Side-chain preferences of a nanobody designed against a Spirochaetota nucleotidyl transferase domain

The target was a polymerase nucleotidyl transferase domain-containing protein from Spirochaetota, and the sequence used may represent a single domain of it: MDPAVSYFSTLLRKKLSSNLKEVMLFGSRAREDHHEGSDYDFLIILDRKNKDIIKLIREIEIDFLNKYDTVSASIIYDESEWEKRKTFPIGINILREGKKI

The site comprised a helical face bearing both charged and hydrophobic side chains, together with a neighboring strand. The binder, a 119-residue nanobody, began as: QVQLVESGGGLVQAGGSLRLSCAASGITSSILEYGWYRQAPGKERELVAGIEYSDGSTYYADSVKGRFTISRDNAKNTVYLQMNSLKPEDTAVYYCAAYAMLRGLSLYWGQGTQVTVSS

Predicted starting complex, target first:
């Protein structure tokens, strides 16, 4: 597994604990058709979504940038939002190409 | 697809106030969230504040809570950072950022504006 992906996943699980229901990698890094400098695209599914959790995730993303000099950007849903978004193009693409991490 | 231009930086004395602006252009209807980040000399970039577009929810780094306020003007596609009770440790380049959803999520950055707080 890509060390940057492992770092993100480990830190996210540590900080969010049971509130984290799922984290997936998607986009070019999941398809393995990326460039060296390509962004990391993550889907984060939460039990509860609120401003404190969003802040925490954005702090993790900036730590990621500082450590790996590469952008990570996360789509953040609670479970009900994700159930709805599964039927939209973004959700269909993530379900097709995404990798649980 | 989205361009961000910061303005309003400058030199201010400790205890003073400053308001930063970030004008968004391009496909601005795709923007879901704005953020302000900063990078002080010799330090890593850090989150300052953010605002969700849909419900106006805001969040702040602990170091700026109670002193800084993020706000938006949707008619002008502009986000603001009101900075009060400024301290020398607030000296940094301030960057505007936008999370935009088109086919996937993308993060756009402005070029930054310098804020210098003198004692």
């Amino acid at each position: 597994m890509d060390p940057a992906v492992s770092y993100f996943s480990t830190l996210l699980r540590k900080k969010l604990s049971s509130n984290l229901k799922e984290v997936m990698l998607f986009g070019s890094r999941a398809r393995e058709d990326h460039h060296e400098g390509s962004d990391y695209d993550f889907l984060i599914i939460l039990d509860r979504k609120n401003k404190d959790i969003i802040k925490l995730i954005r702090e993790i993303e900036i730590d990621f940038l500082n450590k790996y000099d590469t952008v990570s950007a996360s789509i953040i849903y609670d479970e009900s939002e994700w159930e709805k978004r599964k039927t939209f193009p973004i959700g269909i693409n993530i379900l097709r190409e995404g990798k649980k991490i | 697809q989205v361009q961000l231009v910061e303005s309003g930086g400058g030199l201010v004395q400790a205890g003073g106030s400053l308001r930063l602006s970030c004008a968004a252009s391009g496909i601005t209807s795709s923007i879901l969230e704005y953020g302000w980040y900063r990078q002080a000399p010799g330090k890593e970039r850090e989150l300052v504040a953010g605002i969700e577009y849909s419900d106006g929810s805001t969040y702040y780094a602990d170091s700026v809570k109670g002193r800084f306020t993020i706000s938006r003007d949707n008619a002008k596609n502009t986000v603001y950072l009101q900075m009060n009770s400024l301290k020398p440790e607030d000296t940094a380049v301030y960057y505007c950022a936008a999370y935009a959803m088109l086919r996937g999520l993308s993060l756009y950055w402005g070029q930054g504006t310098q804020v210098t707080v003198s004692s």

All structures and binding changes described here came from a computational model, and none was observed experimentally. Residues are numbered sequentially along each chain, without an antibody numbering scheme. Each design was compared with its parent, the best design up to that point.

In the starting model, the binder's framework residues Tyr37, Arg45 and Trp109 lay against target Ile62, while its Glu33, in CDR1, formed a salt bridge with target Arg58. CDR2 covered target Ile54 and Lys55, and CDR3 extended along the target from Val71 to Ile75.

The first design, Glu52Asp in CDR2, was predicted to be very harmful. The binder's glutamate had rested against target Ile54, whereas aspartate made no lasting contact with the target. Since the charge was unchanged, the likely cause was the loss of a methylene group, which left the side chain too short to reach the isoleucine.

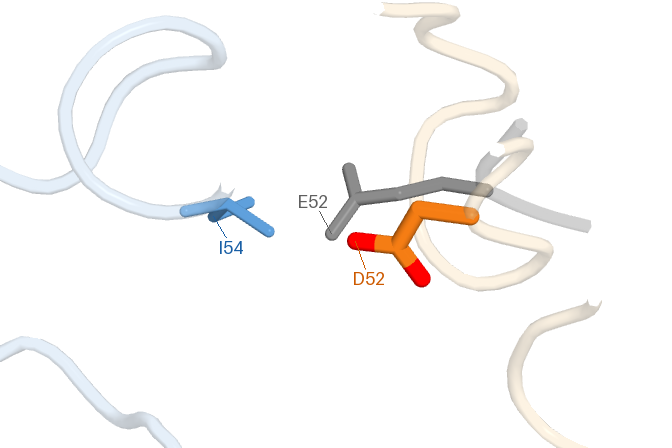
Glu52Asp beside target Ile54, with the old side chain in gray, the new one in orange and target residues in blue. In every panel, a dashed line is a polar contact in that particular model; the description keeps to bonds found in a majority of the models.

Arg103Gly, in CDR3, was disfavored by the calculation. Both arginine and glycine only grazed target Ile90, so the contacts did not explain the result. Glycine may have made the loop more flexible and thus costlier to order on binding.

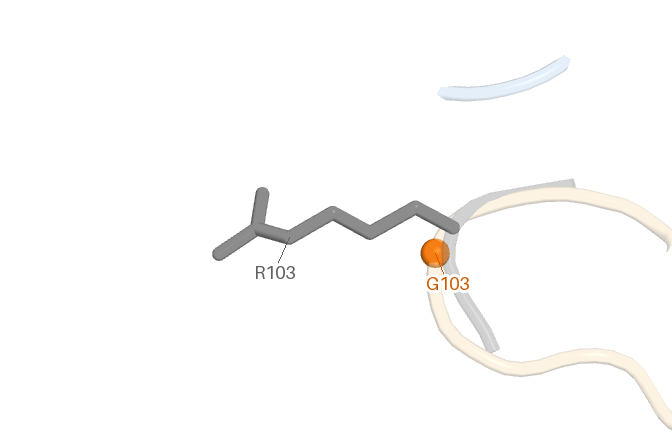
Arg103Gly, with no target residue close enough to be drawn.

Combining Tyr59Leu in CDR2 with Leu107Asn in CDR3 was expected to reduce affinity sharply. In the parent, Tyr59 lay against target Ile54 and Lys55, and Leu107 against target Val71. The variant could not be placed reliably on the target. Either the loss of a broad aromatic ring or the arrival of a polar amide beside valine could have been responsible.

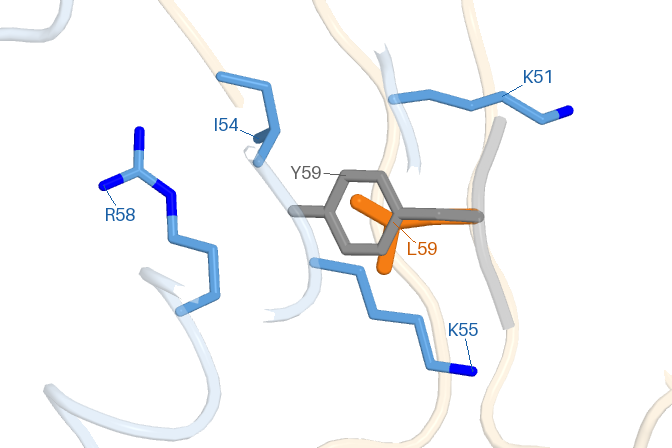
Tyr59Leu with target Lys51, Ile54, Lys55 and Arg58.

The calculation strongly disfavored Thr58Leu with Leu105Lys, and it yielded no dependable binding geometry. The binder's Thr58, in CDR2, had only brushed target Lys51, but Leu105, in CDR3, had covered target Ala73, Ser74 and Ile75. Placing a charge on this largely nonpolar stretch of strand was the more plausible cause, although the edits were not separated.

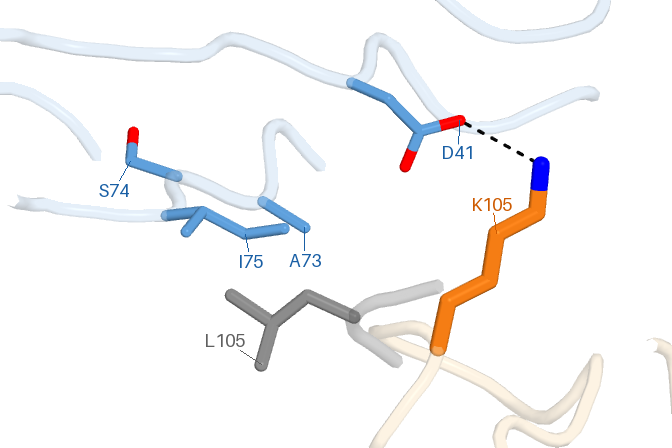
Leu105Lys with target Asp41, Ala73, Ser74 and Ile75.

Met101Lys and Leu107Asp, both in CDR3, were together predicted to be highly harmful. The original side chains had met target Ile75 and Val71, respectively, and the position of the edited binder was uncertain. Each edit put a charge against a hydrophobic partner, which could offer little in return for the water that the charged group would have to shed.

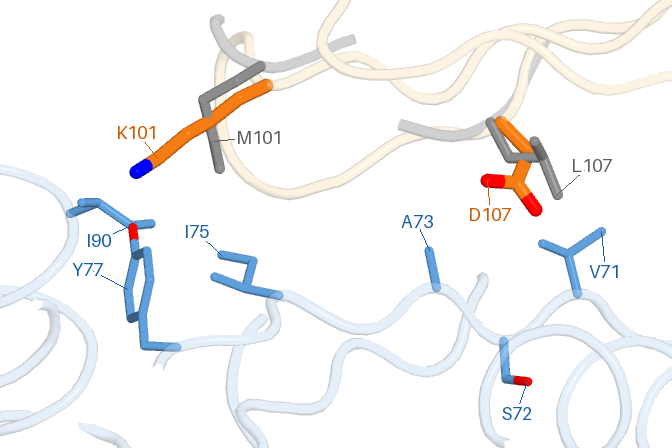
Met101Lys and Leu107Asp, laid onto the parent's pose, with target Val71, Ala73, Ile75 and Ile90.

A design carrying Glu52Asp, Tyr99Phe and Leu107Ala was expected to reduce affinity greatly. No reliable complex emerged. The binder's Tyr99, in CDR3, had lain along target Arg58 and hydrogen-bonded to target Glu61, a bond that phenylalanine's ring cannot make, while alanine offered target Val71 less surface than leucine. Because Glu52Asp had been very unfavorable alone, the cost of the other edits remained unknown.

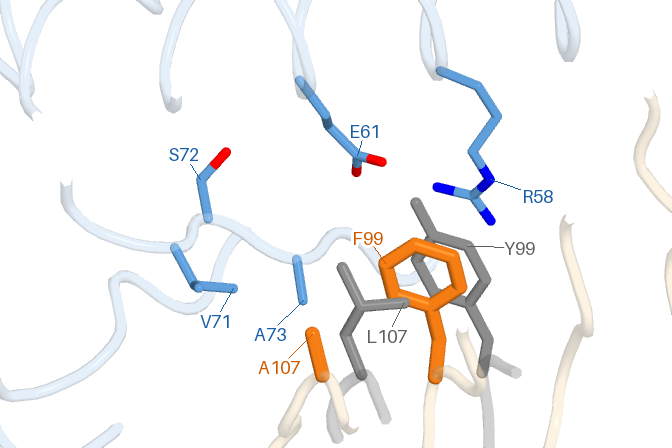
Tyr99Phe and Leu107Ala with target Arg58, Glu61 and Val71.

The CDR3 edits Arg103Lys, Gly104Asn and Leu107Asn were heavily disfavored as a set. Binder residues 103 and 104 had touched target Ile90 only lightly, so the most substantial contact at stake was again that of Leu107 with target Val71. Replacing glycine might also have restricted the loop's turn, but the variant's placement was too uncertain to tell.

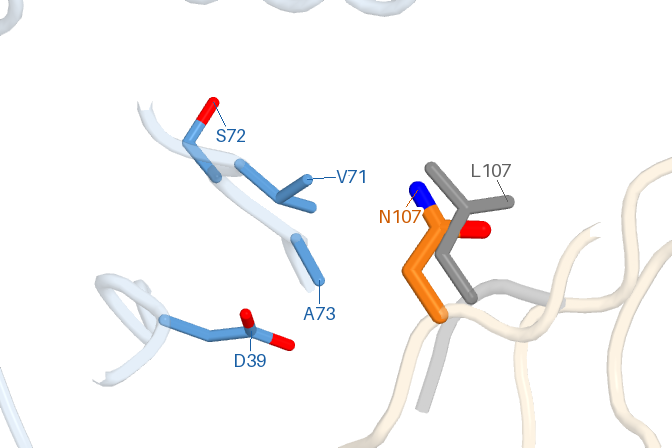
Leu107Asn with target Asp39, Val71, Ser72 and Ala73.

Tyr99Asn, Gly104Asp and Leu105Phe were jointly predicted to be very harmful, and the model found no convincing arrangement for the complex. Asparagine was probably too short to reproduce the tyrosine's contacts with target Arg58 and Glu61. Aspartate added a charge near target Ile90, and the rigid phenylalanine ring may have fitted the strand from Ala73 to Ile75 less well than leucine.

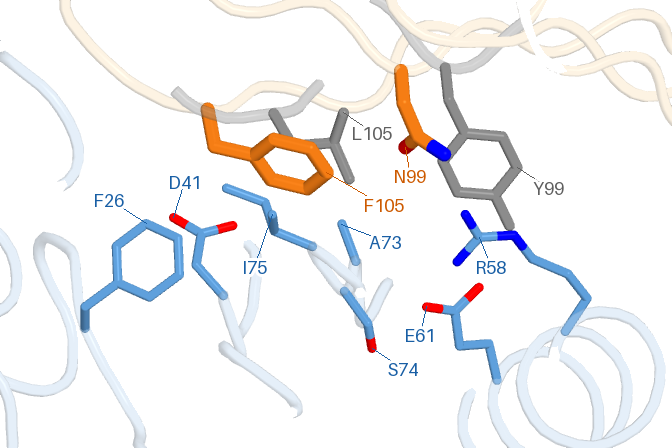
Leu105Phe and Tyr99Asn with target Phe26, Arg58, Glu61, Ala73 and Ile75.

Met101Leu with Leu105Ile was expected to enhance affinity. The binder's Leu101 kept methionine's contact with target Ile75 and also reached target Ile90. Ile105 retained target Ala73, Ser74 and Ile75 and extended to Phe26 and Asp41. Both edits preserved hydrophobicity while altering shape, which apparently let CDR3 fit the surface more closely. Their separate contributions were unresolved, and both were carried forward in the new parent.

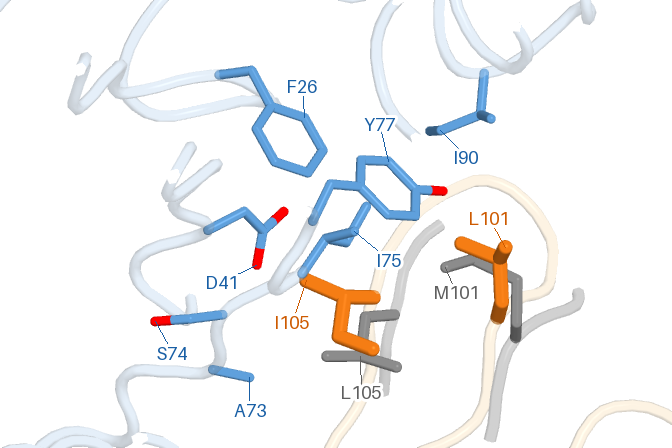
Leu105Ile and Met101Leu with target Phe26, Asp41, Ala73, Ser74, Ile75 and Ile90.

On this background, the calculation strongly disfavored Tyr99Ile with Leu107Asp. The parent's Tyr99 had contacted target Arg58, Glu61 and Ala73, and isoleucine had neither its reach nor a hydroxyl for Glu61. Aspartate once more set a charge where leucine had met target Val71. The variant had no trustworthy binding mode from which to judge either edit.

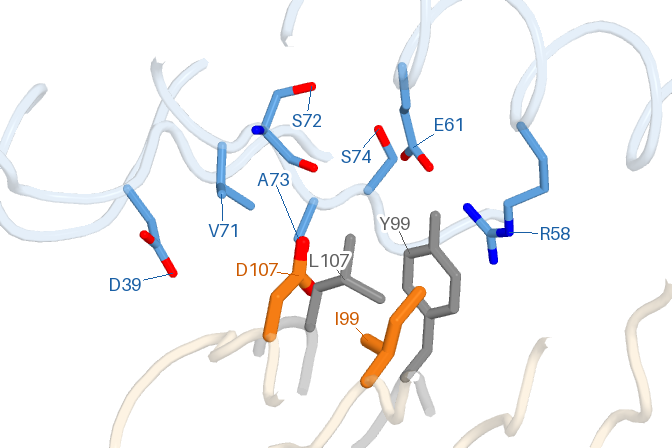
Tyr99Ile and Leu107Asp with target Arg58, Glu61, Val71 and Ala73.

The combination of Glu52Leu, Tyr53Arg and Arg103Ser was predicted to be helpful. Like the glutamate before it, the binder's Leu52 rested on target Ile54, but it presented a wholly nonpolar side chain, plausibly a better match. Position 53, in CDR2, had no persistent target contact before or after, and position 103 still only skimmed target Ile90. No edit could be credited individually, and all three passed into the next parent.

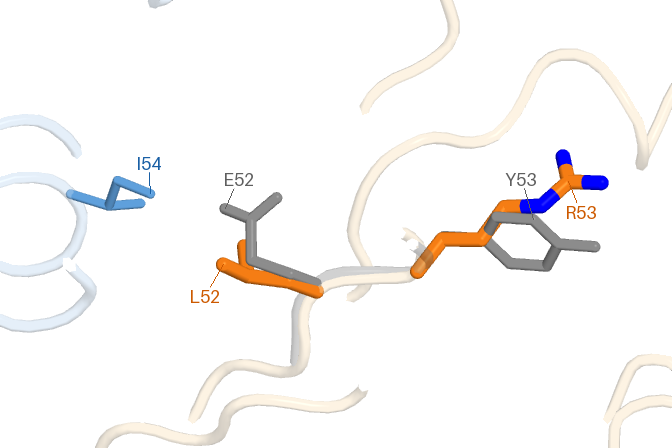
Glu52Leu and Tyr53Arg with target Ile54.

Leu52Lys together with the reversion Ile105Leu was expected to reduce affinity substantially. The binder's Lys52 lost the contact with target Ile54 and lay near target Lys49, where like charges would repel. Leu105 still covered target Ala73 to Ile75 but no longer reached Phe26 or Asp41. A new contact between binder Tyr59 and target Arg58 evidently did not compensate.

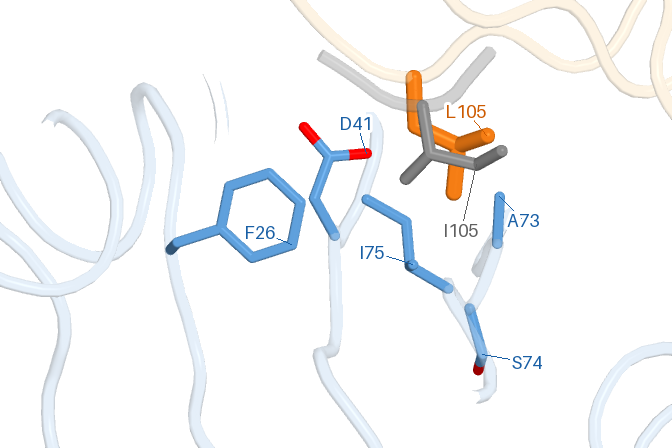
Ile105Leu with target Phe26, Asp41, Ala73, Ser74 and Ile75.

The design with Tyr59Trp, Tyr99Asp and Ile105Leu was strongly disfavored and could not be positioned with confidence. Tryptophan added bulk where the binder met target Ile54 and Lys55, and leucine undid the earlier edit against the strand. Aspartate at 99 might have attracted target Arg58, but it removed the ring and replaced the hydrogen-bond donor for target Glu61 with a like charge.

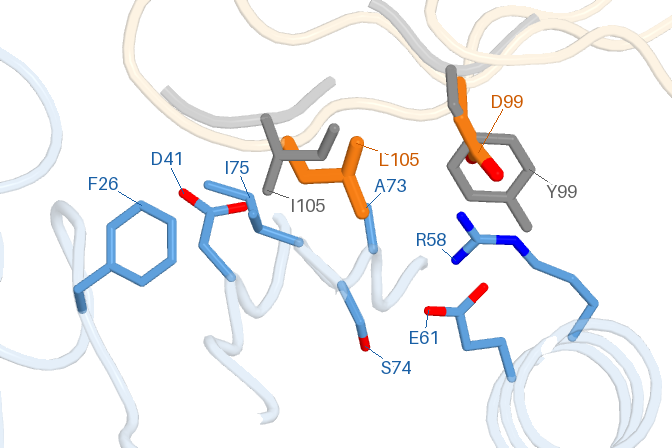
Ile105Leu and Tyr99Asp, laid onto the parent's pose, with target Phe26, Arg58, Glu61 and Ile75.

Glu33Pro and Ile105Ala, made together, were predicted to be severely harmful. Proline could not preserve the salt bridge to target Arg58 and may have distorted CDR1. Alanine was probably too small to fill the space that isoleucine had occupied between target Phe26 and the strand. No credible bound structure was obtained.

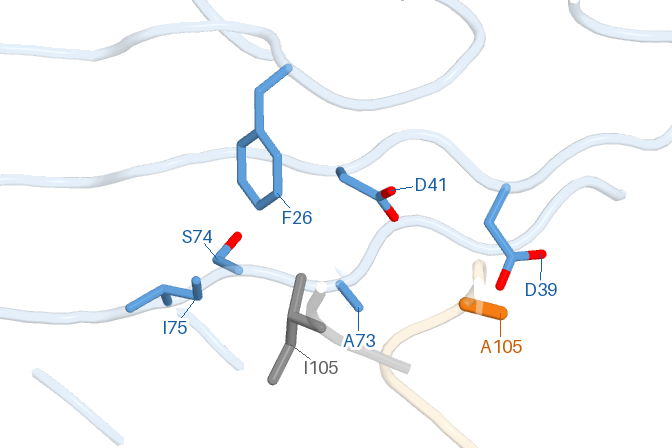
Ile105Ala, laid onto the parent's pose, with target Phe26, Asp41, Ala73 and Ile75.

Introducing two aromatic residues into CDR3, by Leu101Tyr and Gly104Trp, was expected to reduce affinity markedly. The binder's Tyr101 met target Ile90 instead of Ile75. Trp104 pressed against target Phe26 and Gly27, where glycine had only brushed Phe26 and Ile90, but the unedited Ile105 lost its contacts with target Phe26 and Ser74. The large rings thus seemed to gain contact at the expense of the loop's existing fit.

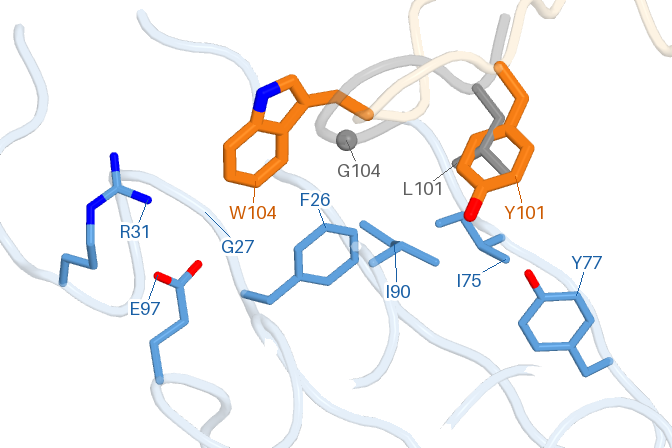
Gly104Trp and Leu101Tyr with target Phe26, Gly27, Ile75 and Ile90.

Thr58Leu, Tyr99Arg and Ile105Leu were strongly disfavored in combination. The binder's Arg99 formed a salt bridge with target Glu61, but it also lay against the positively charged target Arg58. Leu58 remained marginal to target Lys51, and Leu105 lacked isoleucine's contact with target Asp41. Elsewhere, binder Leu52, Leu101 and Trp109 parted from target Ile54, Ile75 and Ile62, respectively, suggesting that the interface had loosened widely despite the new ion pair.

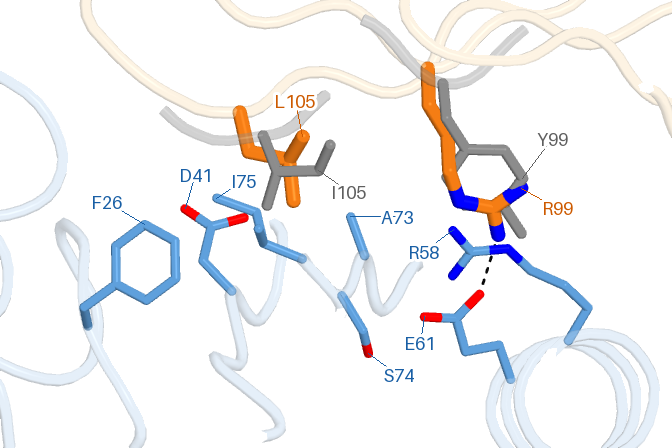
Ile105Leu and Tyr99Arg with target Phe26, Asp41, Arg58, Glu61 and Ile75.

The single edit Leu32Ile, in CDR1, was favored by the calculation. Neither side chain was in sustained contact with the target, so the contacts gave no explanation. The β-branched isoleucine may have steadied the loop beside the binder's Glu33. This design became the parent.

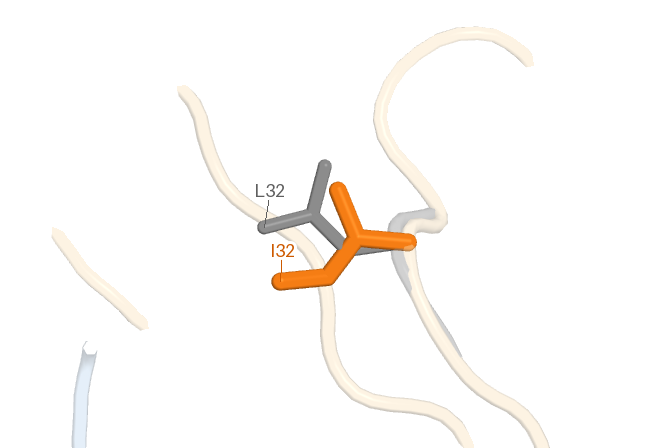
Leu32Ile, with no target residue near enough to be shown.

Glu33Asp, Ser57Ala and Ser103Gly were together predicted to be very harmful. The contacts changed little and did not account for so large an effect: binder Asp33 kept the salt bridge to target Arg58, Ala57 in CDR2 still lay against target Lys51, and Gly103 grazed target Ile90, losing only serine's faint contact with Asn93. The shorter acid may have strained the bridge, and glycine at 103 had already been unfavorable alone.

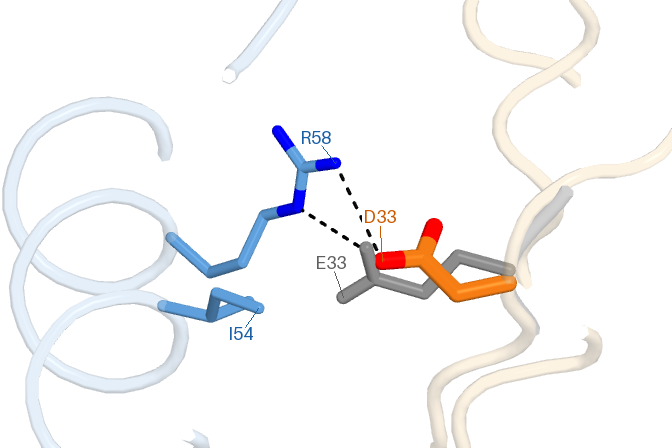
Glu33Asp with target Ile54 and Arg58.

The best design overall therefore carried Leu32Ile, Glu52Leu, Tyr53Arg, Met101Leu, Arg103Ser and Leu105Ile. It was expected to bind far better than the starting nanobody, and its interface was modelled with confidence. Its sequence was: QVQLVESGGGLVQAGGSLRLSCAASGITSSIIEYGWYRQAPGKERELVAGILRSDGSTYYADSVKGRFTISRDNAKNTVYLQMNSLKPEDTAVYYCAAYALLSGISLYWGQGTQVTVSS

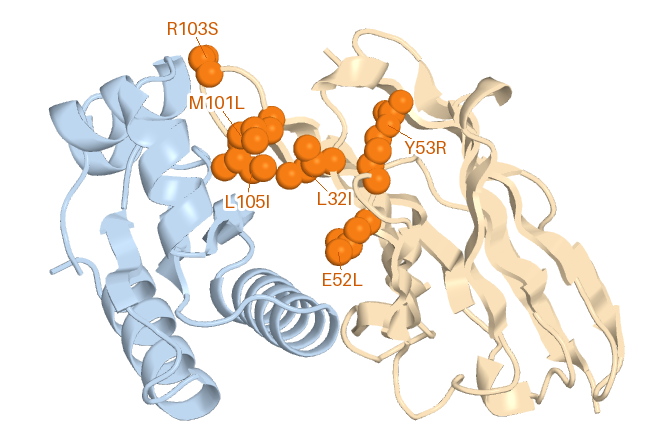
The final complex, with the target in pale blue, the binder in pale orange and side chains that differ from the start as orange spheres.

Taken together, the predictions favored medium-sized aliphatic side chains against the target's hydrophobic residues: binder Leu52 on Ile54, Leu101 on Ile75, Ile105 between Phe26 and the strand, and Leu107 on Val71. At the charged part of the helix, they favored keeping binder Glu33 opposite target Arg58, Tyr59 over Ile54 and Lys55, and Tyr99, which offered a ring to Arg58 and a neutral hydroxyl to Glu61. Isoleucine was preferred to leucine at binder position 32, outside the interface. The framework contacts with target Ile62, and those of binder Tyr60 and Asp62 with target Lys55, persisted but were never tested by an edit.

The predictions argued against aspartate or lysine at binder position 52, glycine at 103, charged or polar residues at 101, 105 and 107, large rings at 101 and 104, and every replacement tried for Tyr99. Most of these preferences rested on combined edits and were correspondingly tentative. Overall, the calculation favored a close nonpolar fit that preserved the existing polar contacts over added bulk or charge at the interface.